# Mutational analysis of a minibinder against a putative transcriptional regulator

The target was a putative transcriptional regulator from Chromatiaceae.

Target sequence: MKPTYRLVRLAEGMGRTGLGRSAFYAAISDGFLPKPVKLGRASAWPEHELDSVVAAMIRGDSPELLRDLVRRLHAERAHCGRDIAMPG

Starting binder sequence: MSEAERKMRRFQELGRRLEEMIERVKEDGDVREEARRLIREAERYIETNRFGRAFVYWLIRRLREALNQ

Predicted structure:
């Protein structure tokens, strides 16, 4: 698999999730949204991570499932841009 | 307006009202009855809408915590 990564800034992240600015940052602090990555002084979020959160919103996932998703998204950052072996 | 856009707008409006009420509970005088009505509305949202349930649950919890401070 050859992933393509796009980073989005705060205004687009707010628009995609439907959260206001205060709630957006509080949700990051409480583990319901992924932490930003830094672009110098600026913050950005991987598009696919926000897409995963929006998919969870569409599914109606519980708060516990959403926190679990965010933990997995953070863990997956260590493999960003690397080939992932696919058995079968 | 598409169904997806309608669902997002309803979620956004409810979230905005919940966040504003959290701040009002800390600053204004006694707004407890208005806050409790909004919690009941948000609980009904969760019962009838899948979209963004985790965030609505979370915002209800934040509002209840603010009411208890």
């Amino acid at each position: 698999m050859k992933p393509t990564y796009r980073l989005v800034r705060l205004a687009e992240g707010m628009g995609r999730t439907g959260l206001g600015r205060s709630a957006f940052y509080a949700a990051i602090s409480d583990g319901f949204l992924p932490k930003p990555v830094k672009l110098g002084r600026a913050s950005a979020w991987p598009e696919h991570e926000l897409d995963s959160v929006v998919a969870a919103m569409i599914r109606g996932d519980s708060p516990e499932l959403l926190r679990d998703l965010v933990r997995r998204l953070h863990a997956e950052r260590a493999h960003c841009g690397r080939d992932i072996a696919m058995p079968g | 307006m598409s169904e997806a856009e309608r669902k997002m707008r309803r979620f956004q409006e409810l979230g905005r009202r919940l966040e504003e009420m959290i701040e009002r509970v800390k600053e204004d005088g006694d707004v407890r009855e208005e806050a409790r009505r909004l919690i009941r509305e948000a609980e009904r949202y969760i019962e009838t809408n899948r979209f963004g349930r985790a965030f609505v649950y979370w915002l209800i919890r934040r509002l209840r915590e603010a009411l208890n401070q």

All structures and binding effects described here were computed rather than measured, and experiments might show otherwise.

## 1. Phe51His and Phe55Tyr

In the starting binder, the first baseline, loop residue Phe51 rested against target Met57 and Ile58, while Phe55 in helix 3 contacted target Leu19, Phe32, Leu33, Val53, Met57 and Leu66. Computationally, the mutant carrying Phe51His and Phe55Tyr bound much less favorably than the baseline. It could not be placed reliably on the target. Both mutations added polarity at a hydrophobic surface, a plausible but unproven cause.

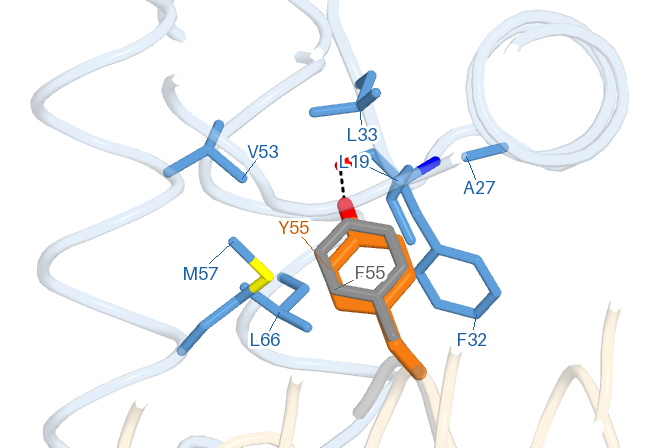
Phe55Tyr, with the old side chain in gray, the new one in orange, and target residues including Leu19, Phe32 and Met57 in blue. Only one of the repeated predictions is pictured each time, with dashes for its possible hydrogen bonds; the text goes by what most predictions agree on, which may be fewer bonds.

## 2. Arg62Tyr

Binder Arg62, in helix 3, grazed target Ala23 and Ala26. Compared with the baseline, Arg62Tyr produced looser predicted binding. The tyrosine only brushed Ala26, and binder Glu19 exchanged its hydrogen bond to target Ser22 for one to the target Gly20 backbone. These small shifts did not clearly explain the loss.

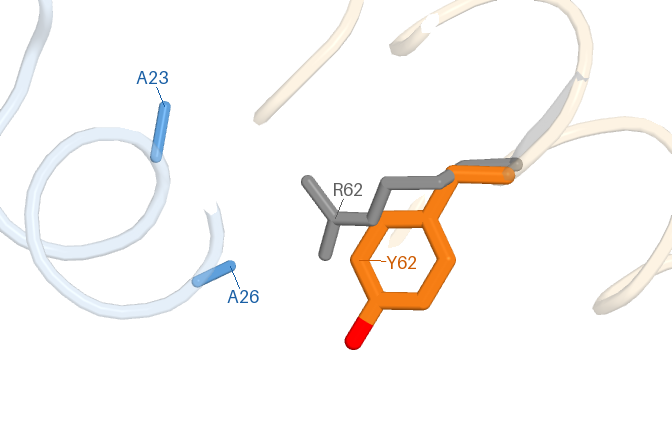
Arg62Tyr beside target Ala23 and Ala26.

## 3. Phe55Pro and Arg62Glu

Phe55Pro removed the binder's ring from the hydrophobic patch around target Phe32, and Arg62Glu reversed a charge near target Ala23 and Ala26. The predicted effect was strongly unfavorable for binding. No dependable complex emerged. Proline may have distorted helix 3 and sacrificed nonpolar contact, although its effect was not separated from that of the glutamate.

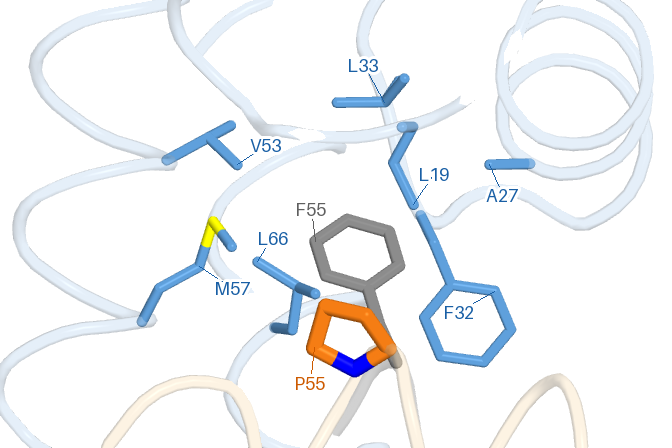
Phe55Pro laid onto the earlier design's pose, with target Leu19, Phe32, Met57 and Leu66.

## 4. Arg9Ala

Binder Arg9, in helix 1, had no consistent contact with the target. In the Arg9Ala mutant, the modelled association was about as strong as in the baseline, which was retained. Alanine made no lasting contact either, suggesting that this position contributed little to the interface.

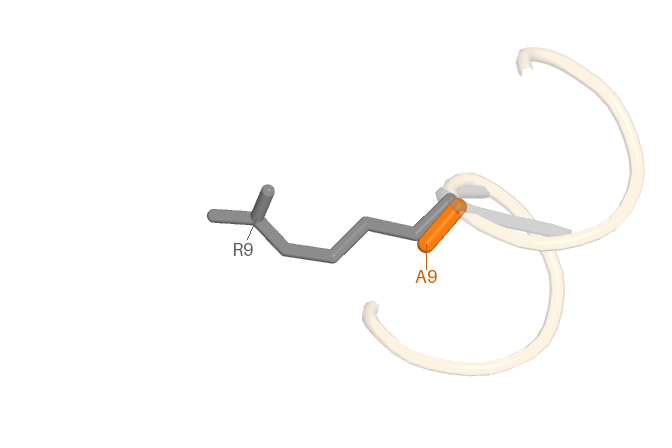
Arg9Ala, with no target residue near enough to be drawn.

## 5. Gln12His and Glu19Gln

In binder helix 1, Gln12 lay against target Gly18, while Glu19 touched target Ser22 and Ala23 and hydrogen-bonded to Ser22. Computationally, the binder carrying Gln12His and Glu19Gln bound far less favorably than the baseline. His12 still met Gly18, but Gln19 left Ser22, contacting target Leu19 and Ala23 and bonding to the Gly20 backbone. Binder Met8 lost target Thr17, and binder Phe11 lost target Gly18 and Leu19. Either mutation may have unseated helix 1.

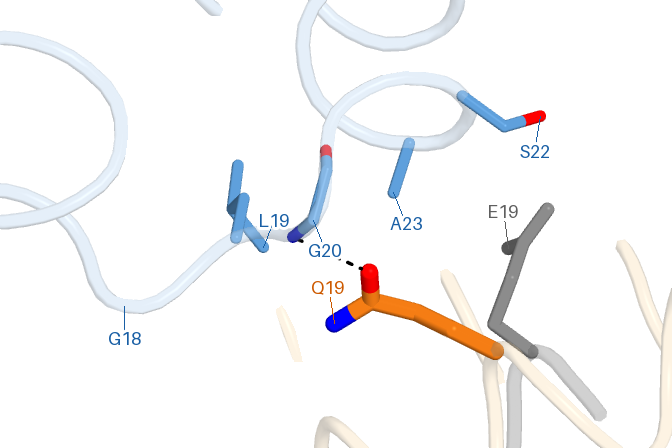
Glu19Gln with target Leu19, Gly20, Ser22 and Ala23.

## 6. Glu23Gln and Ala54Arg

Binder Glu23, in helix 1, skimmed target Ser22, and binder Ala54, in helix 3, sat against target Pro63 and Leu66. Glu23Gln with Ala54Arg produced much looser predicted binding than the baseline. The binding mode became uncertain. A long, charged arginine probably fitted poorly where a methyl group had sufficed, though neither mutation was tested alone.

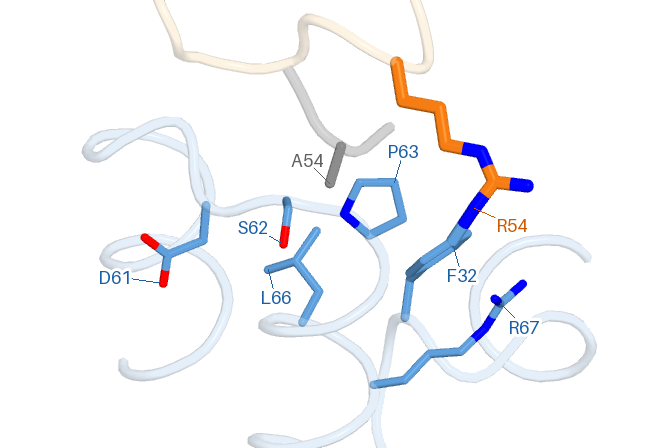
Ala54Arg near target Phe32, Pro63, Leu66 and Arg67.

## 7. Phe55Trp

Phe55Trp enlarged the binder ring that met target Leu19, Phe32, Met57 and their nonpolar neighbors. Its computed effect on binding was highly unfavorable. No reliable placement was found. Because tryptophan is also largely hydrophobic, the result suggested that the site limited side-chain size or shape.

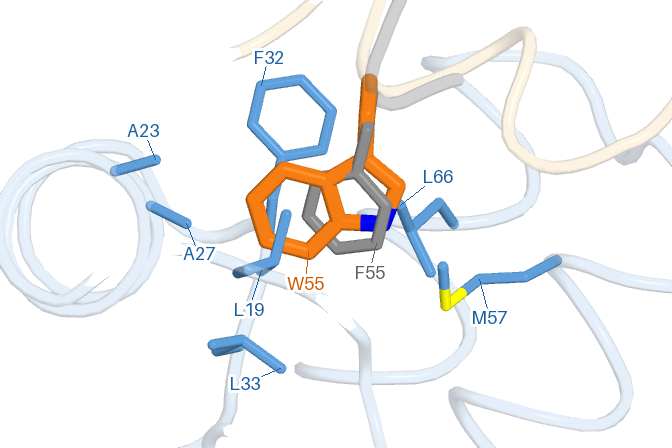
Phe55Trp among target Leu19, Phe32, Leu33, Met57 and Leu66.

## 8. Ala54Val and Arg62Ala

Binder Ala54 adjoined target Pro63 and Leu66, and binder Arg62 just reached target Ala23 and Ala26. With Ala54Val and Arg62Ala, the predicted association was much weaker than in the baseline. Val54 additionally touched target Phe32, while Ala62 had no stable partner. Binder Phe55 lost target Leu33 and Val53, and the hydrogen bond from binder Glu19 moved from target Ser22 to the Ala23 backbone. Valine may have propped helix 3 away from the patch, but removing the arginine could also have mattered.

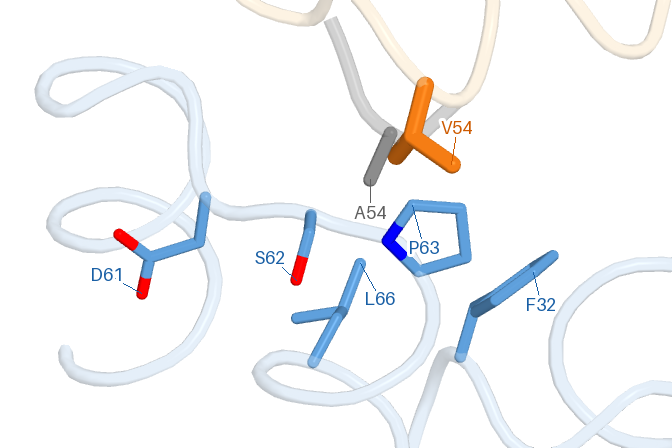
Ala54Val with target Phe32, Pro63 and Leu66.

## 9. Gly15Ser

Binder Gly15, in helix 1, made no persistent target contact. Computationally, the Gly15Ser mutant bound more favorably than the baseline, and it became the new baseline. Serine lightly touched target Gly18 and Leu19. It may have filled a small gap, or steadied the helix by replacing a flexible glycine.

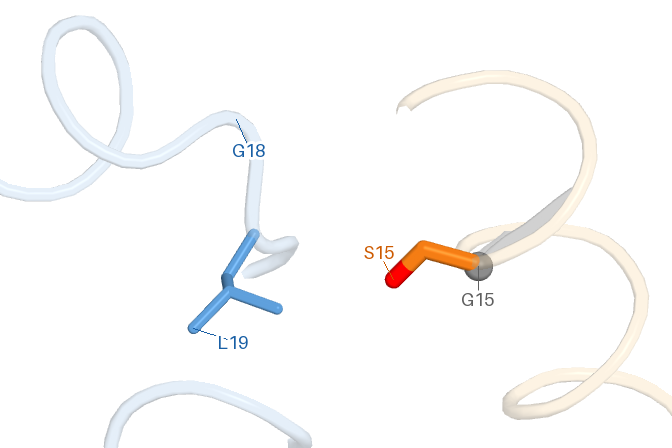
Gly15Ser beside target Gly18 and Leu19.

## 10. Ala54Ile

Ala54Ile replaced the binder's methyl group facing target Pro63 and Leu66 with a branched side chain. Compared with the Ser15 baseline, it produced much looser predicted binding. Isoleucine kept both contacts and, like valine, reached target Phe32. Extra hydrophobic contact was therefore no guarantee of improvement, and all the substitutions at this position were consistent with crowding.

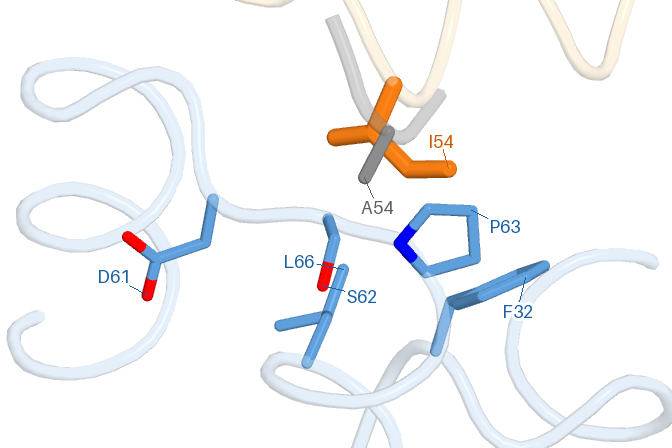
Ala54Ile with target Phe32, Pro63 and Leu66.

## 11. Ser15Met and Gly52Val

Binder Ser15 grazed target Gly18 and Leu19, and Gly52 in the binder loop shared a backbone-to-backbone hydrogen bond with target Met57. The predicted effect of Ser15Met with Gly52Val was strongly unfavorable. The complex could not be modelled with confidence. Valine may have disfavored a loop shape accessible to glycine, or methionine may have been too large for position 15.

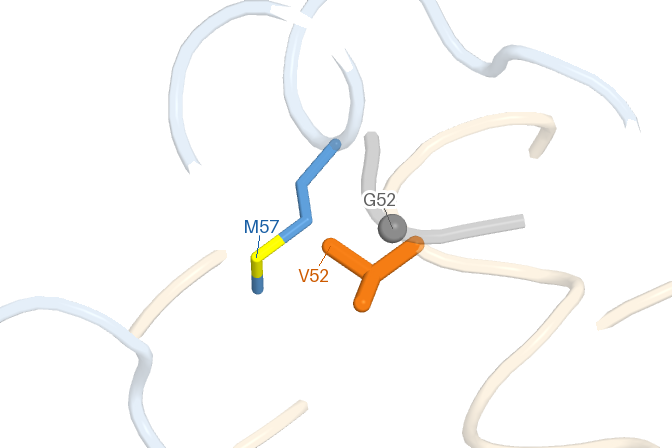
Gly52Val beside target Met57.

## 12. Glu19Gly and Phe51Leu

Binder Glu19 engaged target Ser22 and Ala23, while binder Phe51 covered target Met57 and Ile58. With Glu19Gly and Phe51Leu, the modelled association was far weaker than in the baseline. Leu51 kept both partners, but Gly19 held none, and binder Ala54 lost target Leu66. Losing the glutamate's hydrogen bond was a likely contributor, although a cost from leucine could not be excluded.

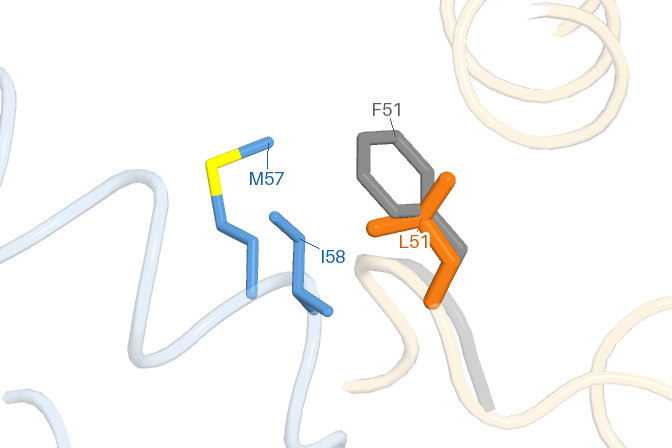
Phe51Leu with target Met57 and Ile58.

## 13. Arg50Gln

Arg50, in the binder loop, made only glancing contact with target Met57 through Gly60. Computationally, the Arg50Gln mutant bound comparably to the baseline, and it was not carried forward. Glutamine formed a hydrogen bond to the target Arg59 backbone, which may merely have replaced bonds to water.

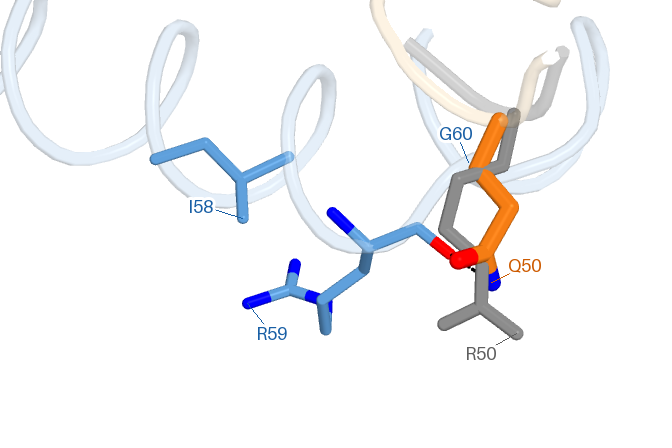
Arg50Gln near target Ile58, Arg59 and Gly60.

## 14. Phe55Leu and Asn68Ala

Binder Phe55 occupied the target's hydrophobic patch, whereas binder Asn68, at the end of helix 3, had no regular target contact. Phe55Leu with Asn68Ala produced tighter predicted binding, and both mutations joined Ser15 in the baseline. Leu55 retained target Phe32, Met57 and Leu66 but gave up Leu19, Leu33 and Val53, while binder Arg50 settled against target Arg59 and Gly60. The smaller leucine may have allowed closer seating, and alanine may have stabilized the helix; their contributions were not separated.

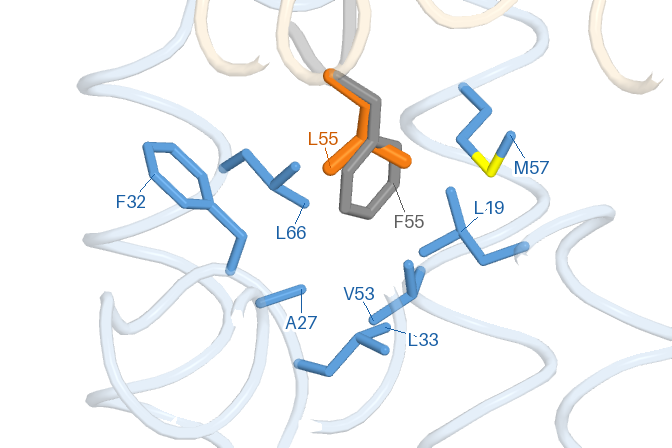
Phe55Leu among target Leu19, Phe32, Met57 and Leu66.

## 15. Arg50Ser and Trp58Met

Binder Arg50 now lay along target Ile58, Arg59 and Gly60. Trp58, in binder helix 3, spanned target Ala23, Ala26, Ala27, Asp30 and Phe32 and hydrogen-bonded to Asp30. The computed effect of Arg50Ser with Trp58Met was favorable for binding, and this mutant became the baseline.

Ser50 touched the target only lightly, and Met58 kept the tryptophan's contacts except for Ala23 and the hydrogen bond. Binder Arg53 gained target Gly60, and binder Leu55 traded target Leu66 for Leu19. Binder Arg61 approached target Arg67, a potentially repulsive pairing. The slimmer side chains may together have improved the fit enough to outweigh these costs.

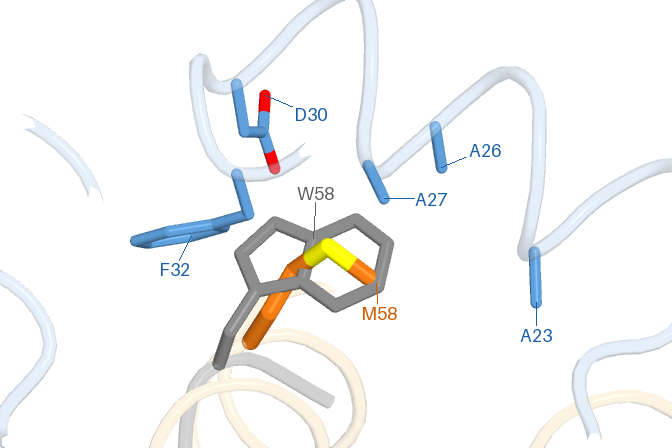
Trp58Met with target Ala23, Ala26, Ala27, Asp30 and Phe32.

## 16. Glu19Lys

In the baseline, binder Glu19 hydrogen-bonded to the backbone of target Gly20, Ser22 and Ala23 and to the Ser22 side chain. In the Glu19Lys mutant, the predicted association was far weaker. No trustworthy binding geometry remained. The carboxylate had probably capped exposed backbone amides at the start of a target helix, a role that positively charged lysine, a hydrogen-bond donor, could not fill.

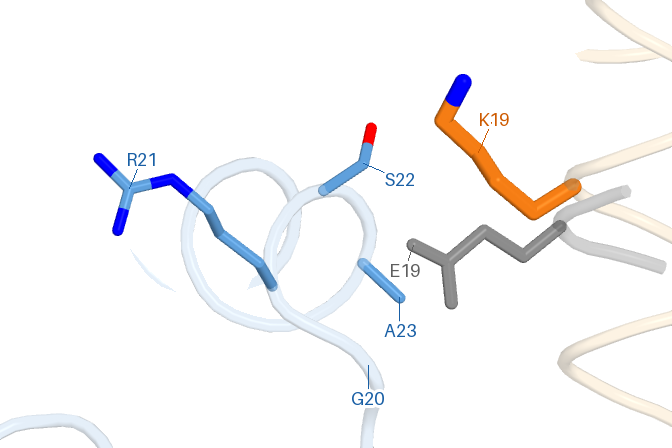
Glu19Lys near target Gly20, Arg21, Ser22 and Ala23.

## Resulting design and target preferences

The best design was mutant 15, carrying Gly15Ser, Arg50Ser, Phe55Leu, Trp58Met and Asn68Ala. It was predicted to bind far better than the starting binder, with a confidently modelled interface.

Final binder sequence: MSEAERKMRRFQELSRRLEEMIERVKEDGDVREEARRLIREAERYIETNSFGRALVYMLIRRLREALAQ

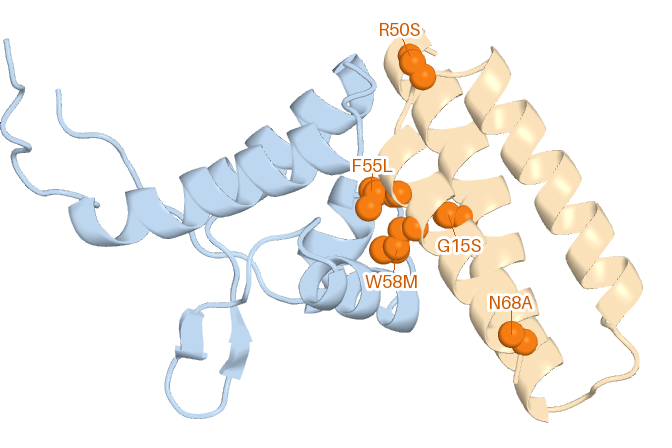
The final complex, with the target in pale blue, the binder in pale orange and the side chains that differ from the start as orange spheres.

On binder helix 1, the predictions favored glutamate at position 19, bonding to target Gly20, Ser22 and Ala23, and serine over glycine at 15. Binder Met8, Phe11 and Gln12 covered target Thr17 to Leu19. In the binder loop, the favored designs retained hydrophobic Phe51 against target Met57 and Ile58, and Gly52 with its backbone bond to Met57.

On binder helix 3, the predictions favored nonpolar side chains of modest size: alanine at 54 against target Pro63 and Leu66, leucine at 55 against target Leu19, Phe32 and Met57, and methionine at 58 against target Ala26, Ala27 and Phe32. The latter two were tested only alongside other mutations. Binder Arg61 and Arg62 formed salt bridges with target Asp30 in the final model, suggesting that positive charge suited that edge.

The models disfavored designs that replaced binder Glu19 or Arg62, enlarged Ala54, or put tryptophan, tyrosine or proline at 55, though several of these changes came only in pairs. Overall, predicted binding appeared to depend more on fit than on added bulk or additional contacts.